# Fitting a nanobody to a SnoaL-like domain

How can a binder cover a surface where oily side chains, charges and exposed backbone lie side by side? Burying hydrocarbon is generally favorable, but a polar group stripped of water needs a new partner. That is the problem posed by this site on a SnoaL-like domain-containing protein from a Verrucomicrobiota bacterium.

Target sequence: MNEDAALSMLLRNLKHDQVYAKRISLDCVTFDTEEKTNAYFQFALRENHTAKCGGDPDTSPIVDRYRVYRASGKIEWLNAVEDNWQPYNRSRIK

Starting nanobody (VHH): QVQLVESGGGLVQAGGSLRLSCAASGSSILRYNIGWYRQAPGKQRELVAAIRILDDTTYADSVKGRFTLSRDNAKNTVYLQMNSLKPEDTAVYYCNVLNSEKYWGQGTQVTVSS

A model of the two together, with the target as the first chain:
Amino acid sequence: MNEDAALSMLLRNLKHDQVYAKRISLDCVTFDTEEKTNAYFQFALRENHTAKCGGDPDTSPIVDRYRVYRASGKIEWLNAVEDNWQPYNRSRIK
Amino acid sequence: QVQLVESGGGLVQAGGSLRLSCAASGSSILRYNIGWYRQAPGKQRELVAAIRILDDTTYADSVKGRFTLSRDNAKNTVYLQMNSLKPEDTAVYYCNVLNSEKYWGQGTQVTVSS
Repeated sequence: MNEDAALSMLLRNLKHDQVYAKRISLDCVTFDTEEKTNAYFQFALRENHTAKCGGDPDTSPIVDRYRVYRASGKIEWLNAVEDNWQPYNRSRIK
Repeated sequence: QVQLVESGGGLVQAGGSLRLSCAASGSSILRYNIGWYRQAPGKQRELVAAIRILDDTTYADSVKGRFTLSRDNAKNTVYLQMNSLKPEDTAVYYCNVLNSEKYWGQGTQVTVSS
């Protein structure tokens, strides 16, 4: 699958599972592609710092990182506390 | 990075319909929250509708039920379907990254005659 299809698949899962509903305003975020390999696309959800959203306008911190695998469509989430990639599971993403 | 171009405006009679387009280039529209804004002569630019990266939509009270946002990923475009148009909807319409303070385009003129 191509990059846009991979991002669309990730977004459908995040919406269906309401991962960020109690965590961060969607008015104030964006997705960035950090890495493309033969196996996967790596995306970062970032804070978008504006006058309305607040924060330092020169920074855009990462909220979460995801990998979407090109062939299988598998989604992995980076557990930043454990510093490892885990299968996407909405109950673990906090 | 992302460049957004508005189109689809025109002259329409009250009660009519128009579909505005916000076409993206340089990046995928999927990555951004997109807002439609309008500015009538002598007034401040106001947010009319917004579609977010998880497809959550919101509308100003003045357009709720009449305007509908949608996204076509294959065309990298966000659409504003405007139905039951009224003379007070007359304005230049702009799309931009939601809450952006910069990079306003030329807009597209919508004129609704009575």

Every structure here is modelled, and every verdict on binding is a prediction drawn from the computed interface, with nothing measured. Residues are numbered sequentially along each chain, without an antibody numbering scheme. Each trial makes one change to the template, meaning the best design so far.

## The target's helices and nearby loops

Q: The binder's Leu54, in CDR2, rests against the target's Leu11 and Leu26. What does Leu54Ile do?

A: Predicted affinity decreases, and the variant has no reliable placement on the target. Isoleucine is equally hydrophobic but branches nearer the backbone, which may spoil the fit between these leucines.

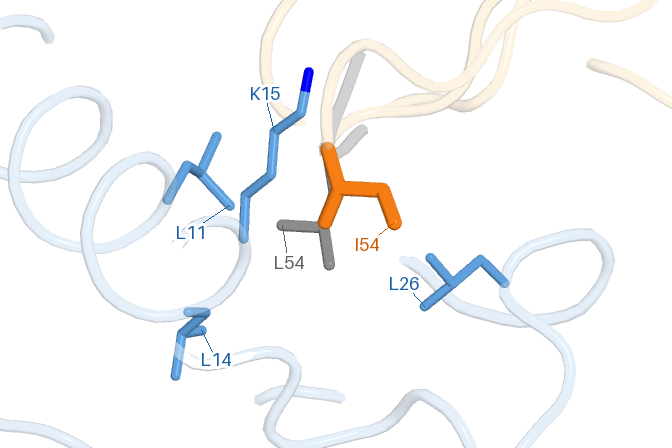
Leu54Ile, overlaid on the template's pose near target Leu11, Leu14, Lys15 and Leu26, with the old side chain gray, the new one orange and target residues blue. These views use one predicted model apiece and draw its polar contacts as dashes; only those that persist from model to model count as bonds in the text.

Q: Glu101, in the binder's CDR3, only grazes target Ala51 and Lys52. How does Glu101His fare?

A: The modelled interface deteriorates, leaving the binding arrangement uncertain. Such light contact explains little, though losing a negative charge near Lys52 may matter.

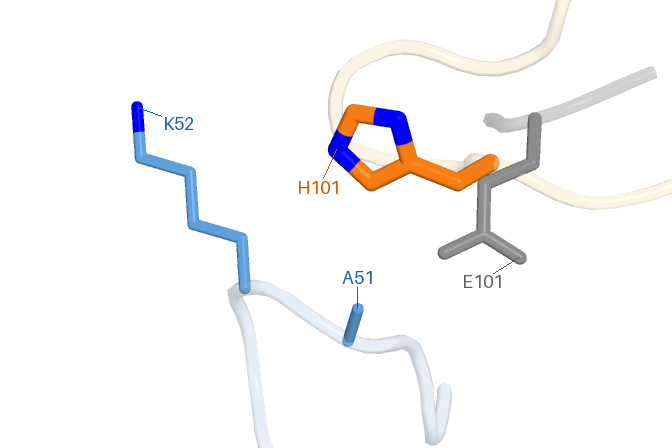
Glu101His beside target Ala51 and Lys52.

Q: In CDR1, the binder's Leu30 lies against Asp4 and Leu7 of a target helix. What follows from Leu30Ile?

A: Predicted affinity is essentially unchanged, so the template stays. Isoleucine touches the same residues, suggesting that this spot does not depend on leucine's exact shape.

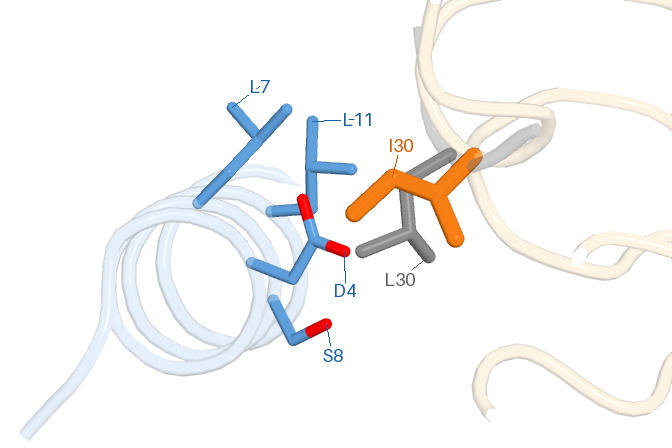
Leu30Ile beside target Asp4, Leu7, Ser8 and Leu11.

Q: Leu98, in the binder's CDR3, presses against target Asp27. What is the effect of Leu98Ser?

A: The change is expected to reduce affinity, and no dependable pose emerges. A polar side chain might seem to suit an aspartate, but serine is probably too short to replace leucine's packing.

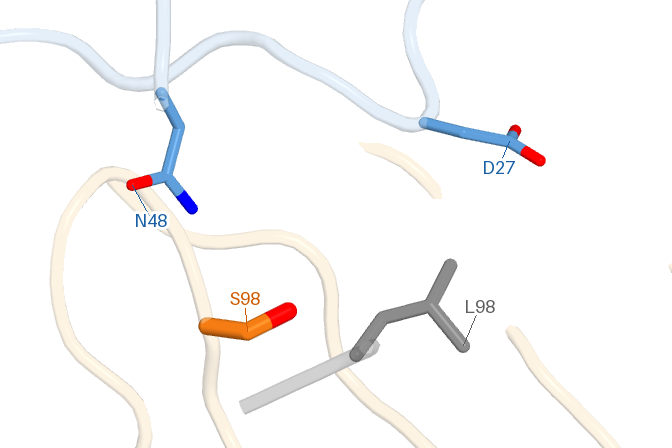
Leu98Ser, overlaid on the template's pose near target Asp27 and Asn48.

Q: The binder's Ser28, in CDR1, hydrogen-bonds to target Asp4. What happens with Ser28Asn?

A: It is predicted to be damaging, and the complex cannot be modelled with confidence. Asparagine can also donate a hydrogen bond, but its longer side chain may misplace the donor.

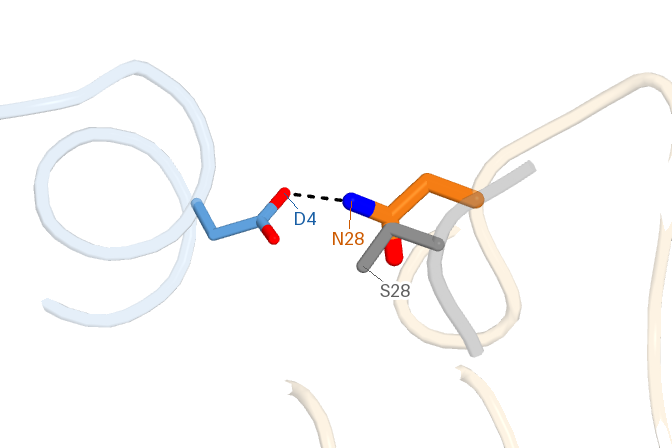
Ser28Asn beside target Asp4.

Q: The binder's Leu30 still contacts target Asp4 and Leu7. How does Leu30Glu compare?

A: Predicted affinity increases, and this design becomes the template. Glu30 hydrogen-bonds to target Ser8 and packs against Ser8 and Leu11, further along the helix. Its carbon stem apparently supplies packing while its tip finds a partner unavailable to leucine or isoleucine.

Other contacts shift too. The binder's Asn33 gains a hydrogen bond to the backbone of target Val29, while binder Ile53 and Leu54 reach target Leu26 and Leu14, respectively. The bond from binder Ser28 to target Asp4 is lost.

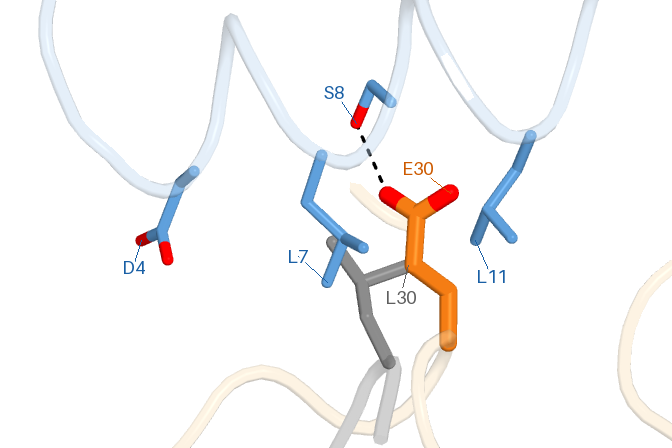
Leu30Glu beside target Asp4, Leu7, Ser8 and Leu11.

## The Asp27 loop and its flanks

Q: Asn99, in the binder's CDR3, hydrogen-bonds to the backbone of target Asp27 and touches Lys52 and Cys53. What does Asn99Gly bring?

A: The modelled interface deteriorates sharply, with no trustworthy pose. Glycine leaves no side chain to meet these target loops, and it may also make CDR3 too flexible.

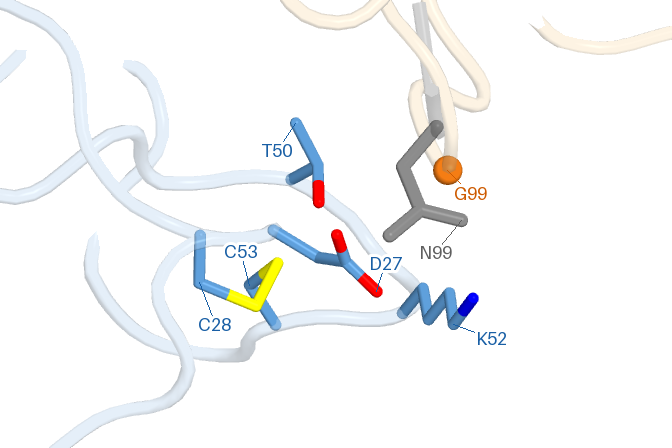
Asn99Gly near target Asp27, Cys28, Thr50, Lys52 and Cys53.

Q: With the binder's Leu98 still against target Asp27, what comes of Leu98Ala?

A: A large loss of affinity is predicted, and the binder's placement becomes unclear. Alanine is nonpolar but small, so this result and the serine one both suggest a need for bulk.

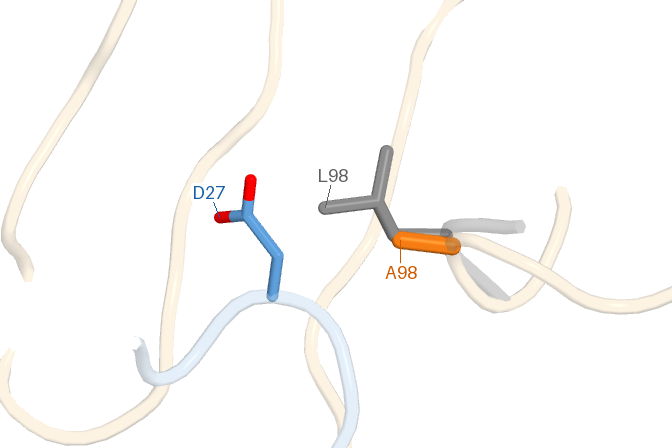
Leu98Ala, overlaid on the template's pose near target Asp27.

Q: And Leu98Asp, at that same contact with target Asp27?

A: It is predicted to be severely damaging, again without a credible pose. The change probably both removes packing and sets one negative charge against another.

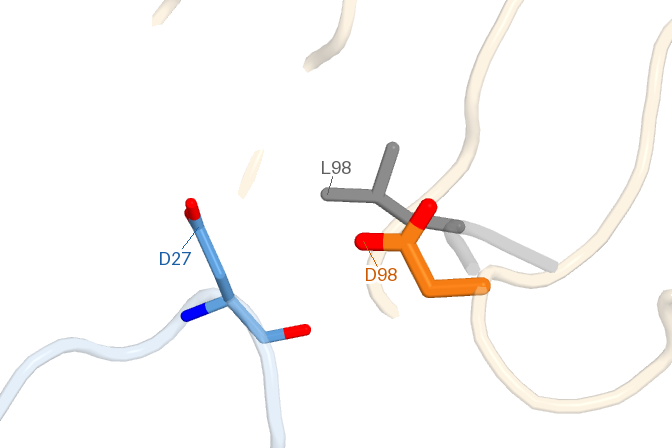
Leu98Asp, overlaid on the template's pose near target Asp27.

Q: The binder's Asn33, in CDR1, hydrogen-bonds to the backbone of target Leu26 and Val29. What is the result of Asn33Asp?

A: Predicted affinity decreases steeply, and the model settles on no convincing complex. Aspartate has nearly the same shape, but its charged side chain cannot donate hydrogen bonds to backbone carbonyls. Nearby target Asp27 may also repel it.

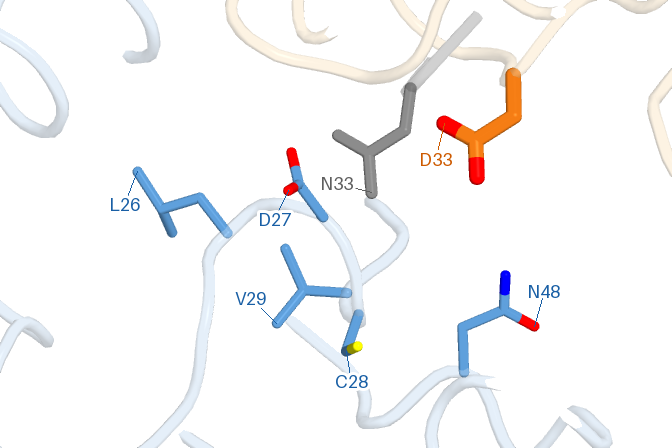
Asn33Asp near target Leu26, Asp27, Cys28, Val29 and Asn48.

Q: The binder's Leu54 now contacts target Leu11, Leu14, Lys15 and Leu26. How does Leu54Glu fare?

A: This change is expected to reduce affinity greatly, and the pose is unresolved. Although Lys15 offers an opposite charge, burying a carboxylate among leucines probably costs more than that pairing returns.

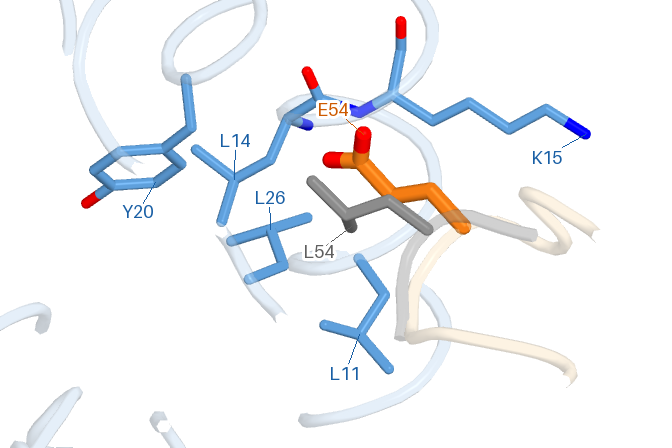
Leu54Glu, overlaid on the template's pose near target Leu11, Leu14, Lys15, Tyr20 and Leu26.

Q: Asn33Gln lengthens the binder side chain that bonds to the backbone of target Leu26 and Val29. What follows?

A: The modelled interface deteriorates badly and yields no reliable arrangement. The amide is retained, so the extra methylene is the likely problem, as there may be little room against the target's backbone.

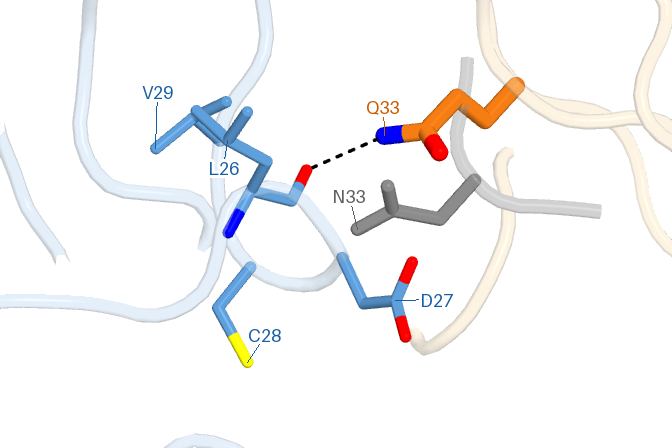
Asn33Gln near target Leu26, Asp27, Cys28 and Val29.

Q: The binder's Asn99 still bonds to the backbone of target Asp27 and touches Lys52 and Cys53. What does Asn99Trp do?

A: It is predicted to be advantageous, and Trp99 joins Glu30 in the template. Tryptophan packs against target Lys52, while the backbone bond and the Cys53 contact are absent from this model. A broad ring lying along lysine's hydrocarbon stem may outweigh those losses, a compensation that glycine cannot offer.

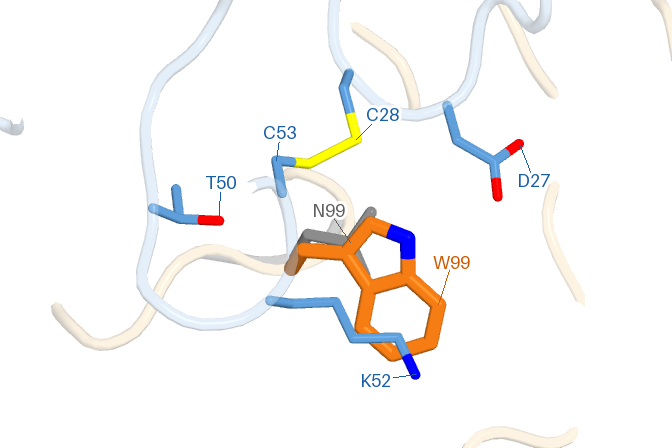
Asn99Trp near target Asp27, Cys28, Thr50, Lys52 and Cys53.

## The strand edge and the neighboring surface

Q: Tyr32, in the binder's CDR1, just brushes Thr30 on a target strand. What is the effect of Tyr32Arg?

A: Predicted affinity decreases dramatically, and no pose is well supported. The faint contact does not account for this. The ring may help shape CDR1, or a positive charge may be unwelcome here.

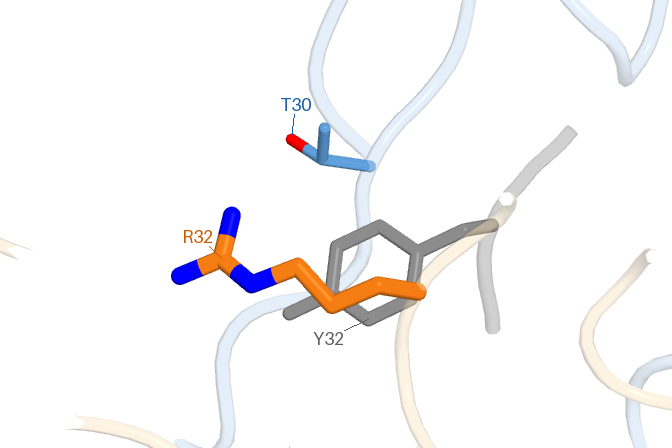
Tyr32Arg beside target Thr30.

Q: The binder's Leu98 continues to pack against target Asp27. How does Leu98Ile compare?

A: The change is expected to reduce affinity substantially, with the docking left in doubt. Isoleucine matches leucine in size and hydrophobicity, so bulk alone seems insufficient. Taken together, the variants here point to a need for leucine's particular shape.

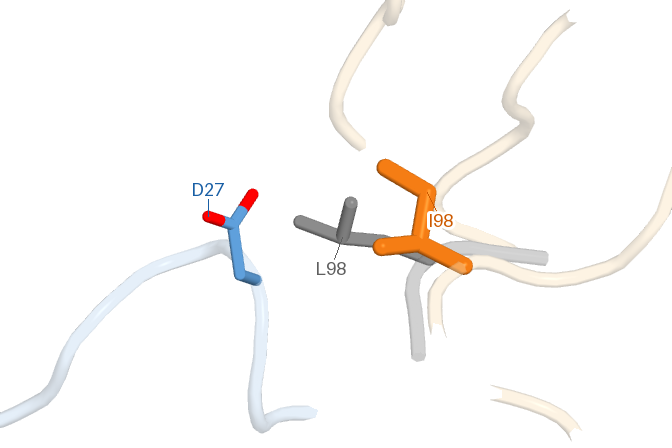
Leu98Ile beside target Asp27.

Q: Asp55, in the binder's CDR2, lies against target Lys15 and forms a salt bridge with it. What happens with Asp55Gly?

A: It is predicted to be highly damaging, and the binder has no secure position in the model. Losing the charge pair is a plausible cause, although glycine could also loosen the loop that holds Leu54.

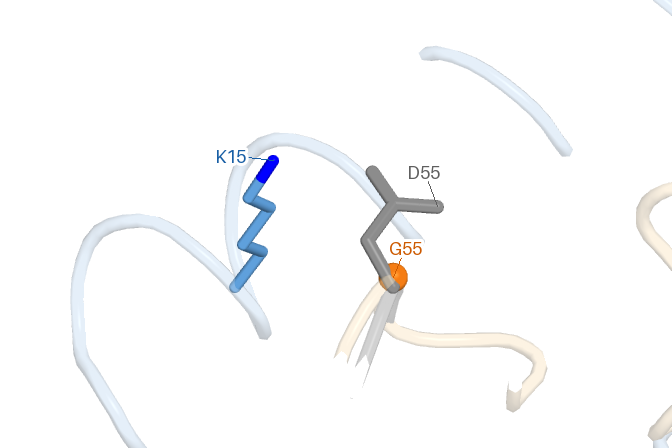
Asp55Gly, overlaid on the template's pose near target Lys15.

Q: In this template, the binder's Asn33 hydrogen-bonds to the backbone of target Leu26, Asp27 and Val29. What comes of Asn33Ser?

A: The modelled interface improves greatly, and the change is kept. Ser33 retains only the bond to Leu26, but contacts appear elsewhere. Binder Arg31 hydrogen-bonds to the backbone of target Phe31, binder Tyr32 packs against target Thr30, and the backbone of binder Trp99 bonds to target Thr50.

A smaller, neutral donor probably lets the surrounding loops settle closer. That would also fit the predicted losses with charged aspartate and longer glutamine.

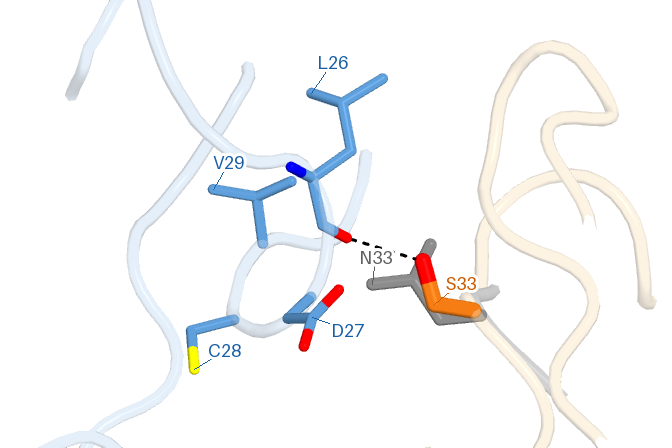
Asn33Ser near target Leu26, Asp27, Cys28 and Val29.

## The whole interface

The best design carries Leu30Glu/Asn33Ser/Asn99Trp. Its interface is modelled with confidence, and its predicted affinity is far higher than that of the starting nanobody.

Final sequence: QVQLVESGGGLVQAGGSLRLSCAASGSSIERYSIGWYRQAPGKQRELVAAIRILDDTTYADSVKGRFTLSRDNAKNTVYLQMNSLKPEDTAVYYCNVLWSEKYWGQGTQVTVSS

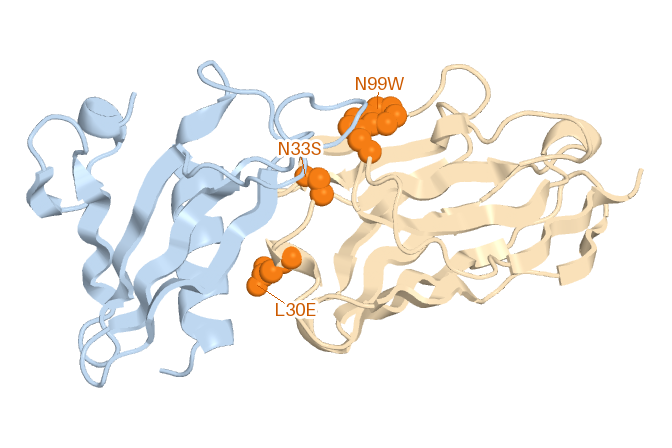
The final complex, with the target pale blue, the binder pale orange and the side chains changed by Leu30Glu/Asn33Ser/Asn99Trp shown as orange spheres.

In CDR1, the predictions favor glutamate at binder position 30, pairing with target Ser8 while packing against Leu11. Position 33 does best with serine, a small neutral donor facing the backbone of target Leu26, and tyrosine is preferred to arginine at 32. Binder Arg31 forms a salt bridge with target Glu3 and bonds to Phe31 and Thr33, though no trial tests its contribution.

In CDR2, they favor leucine at 54 for the target's patch of Leu11, Leu14 and Leu26, with aspartate at 55 to meet Lys15. Binder Arg52 pairs with target Asp27, and binder Ile53 covers target Val29 and Phe31, both likewise untested.

In CDR3, they favor leucine at 98 against target Asp27 and a large aromatic at 99. In the final model, Trp99 hydrogen-bonds to target Asp27 and packs against Asp27, Lys52 and Cys53. Glutamate is preferred to histidine at 101, beside target Ala51.

The predictions argue against negative charge at binder positions 33, 54 and 98, glycine at 55 or 99, and small side chains at 98. Even conservative changes call for caution, since isoleucine at 54 or 98, glutamine at 33 and, in the starting design, asparagine at 28 are all expected to reduce affinity.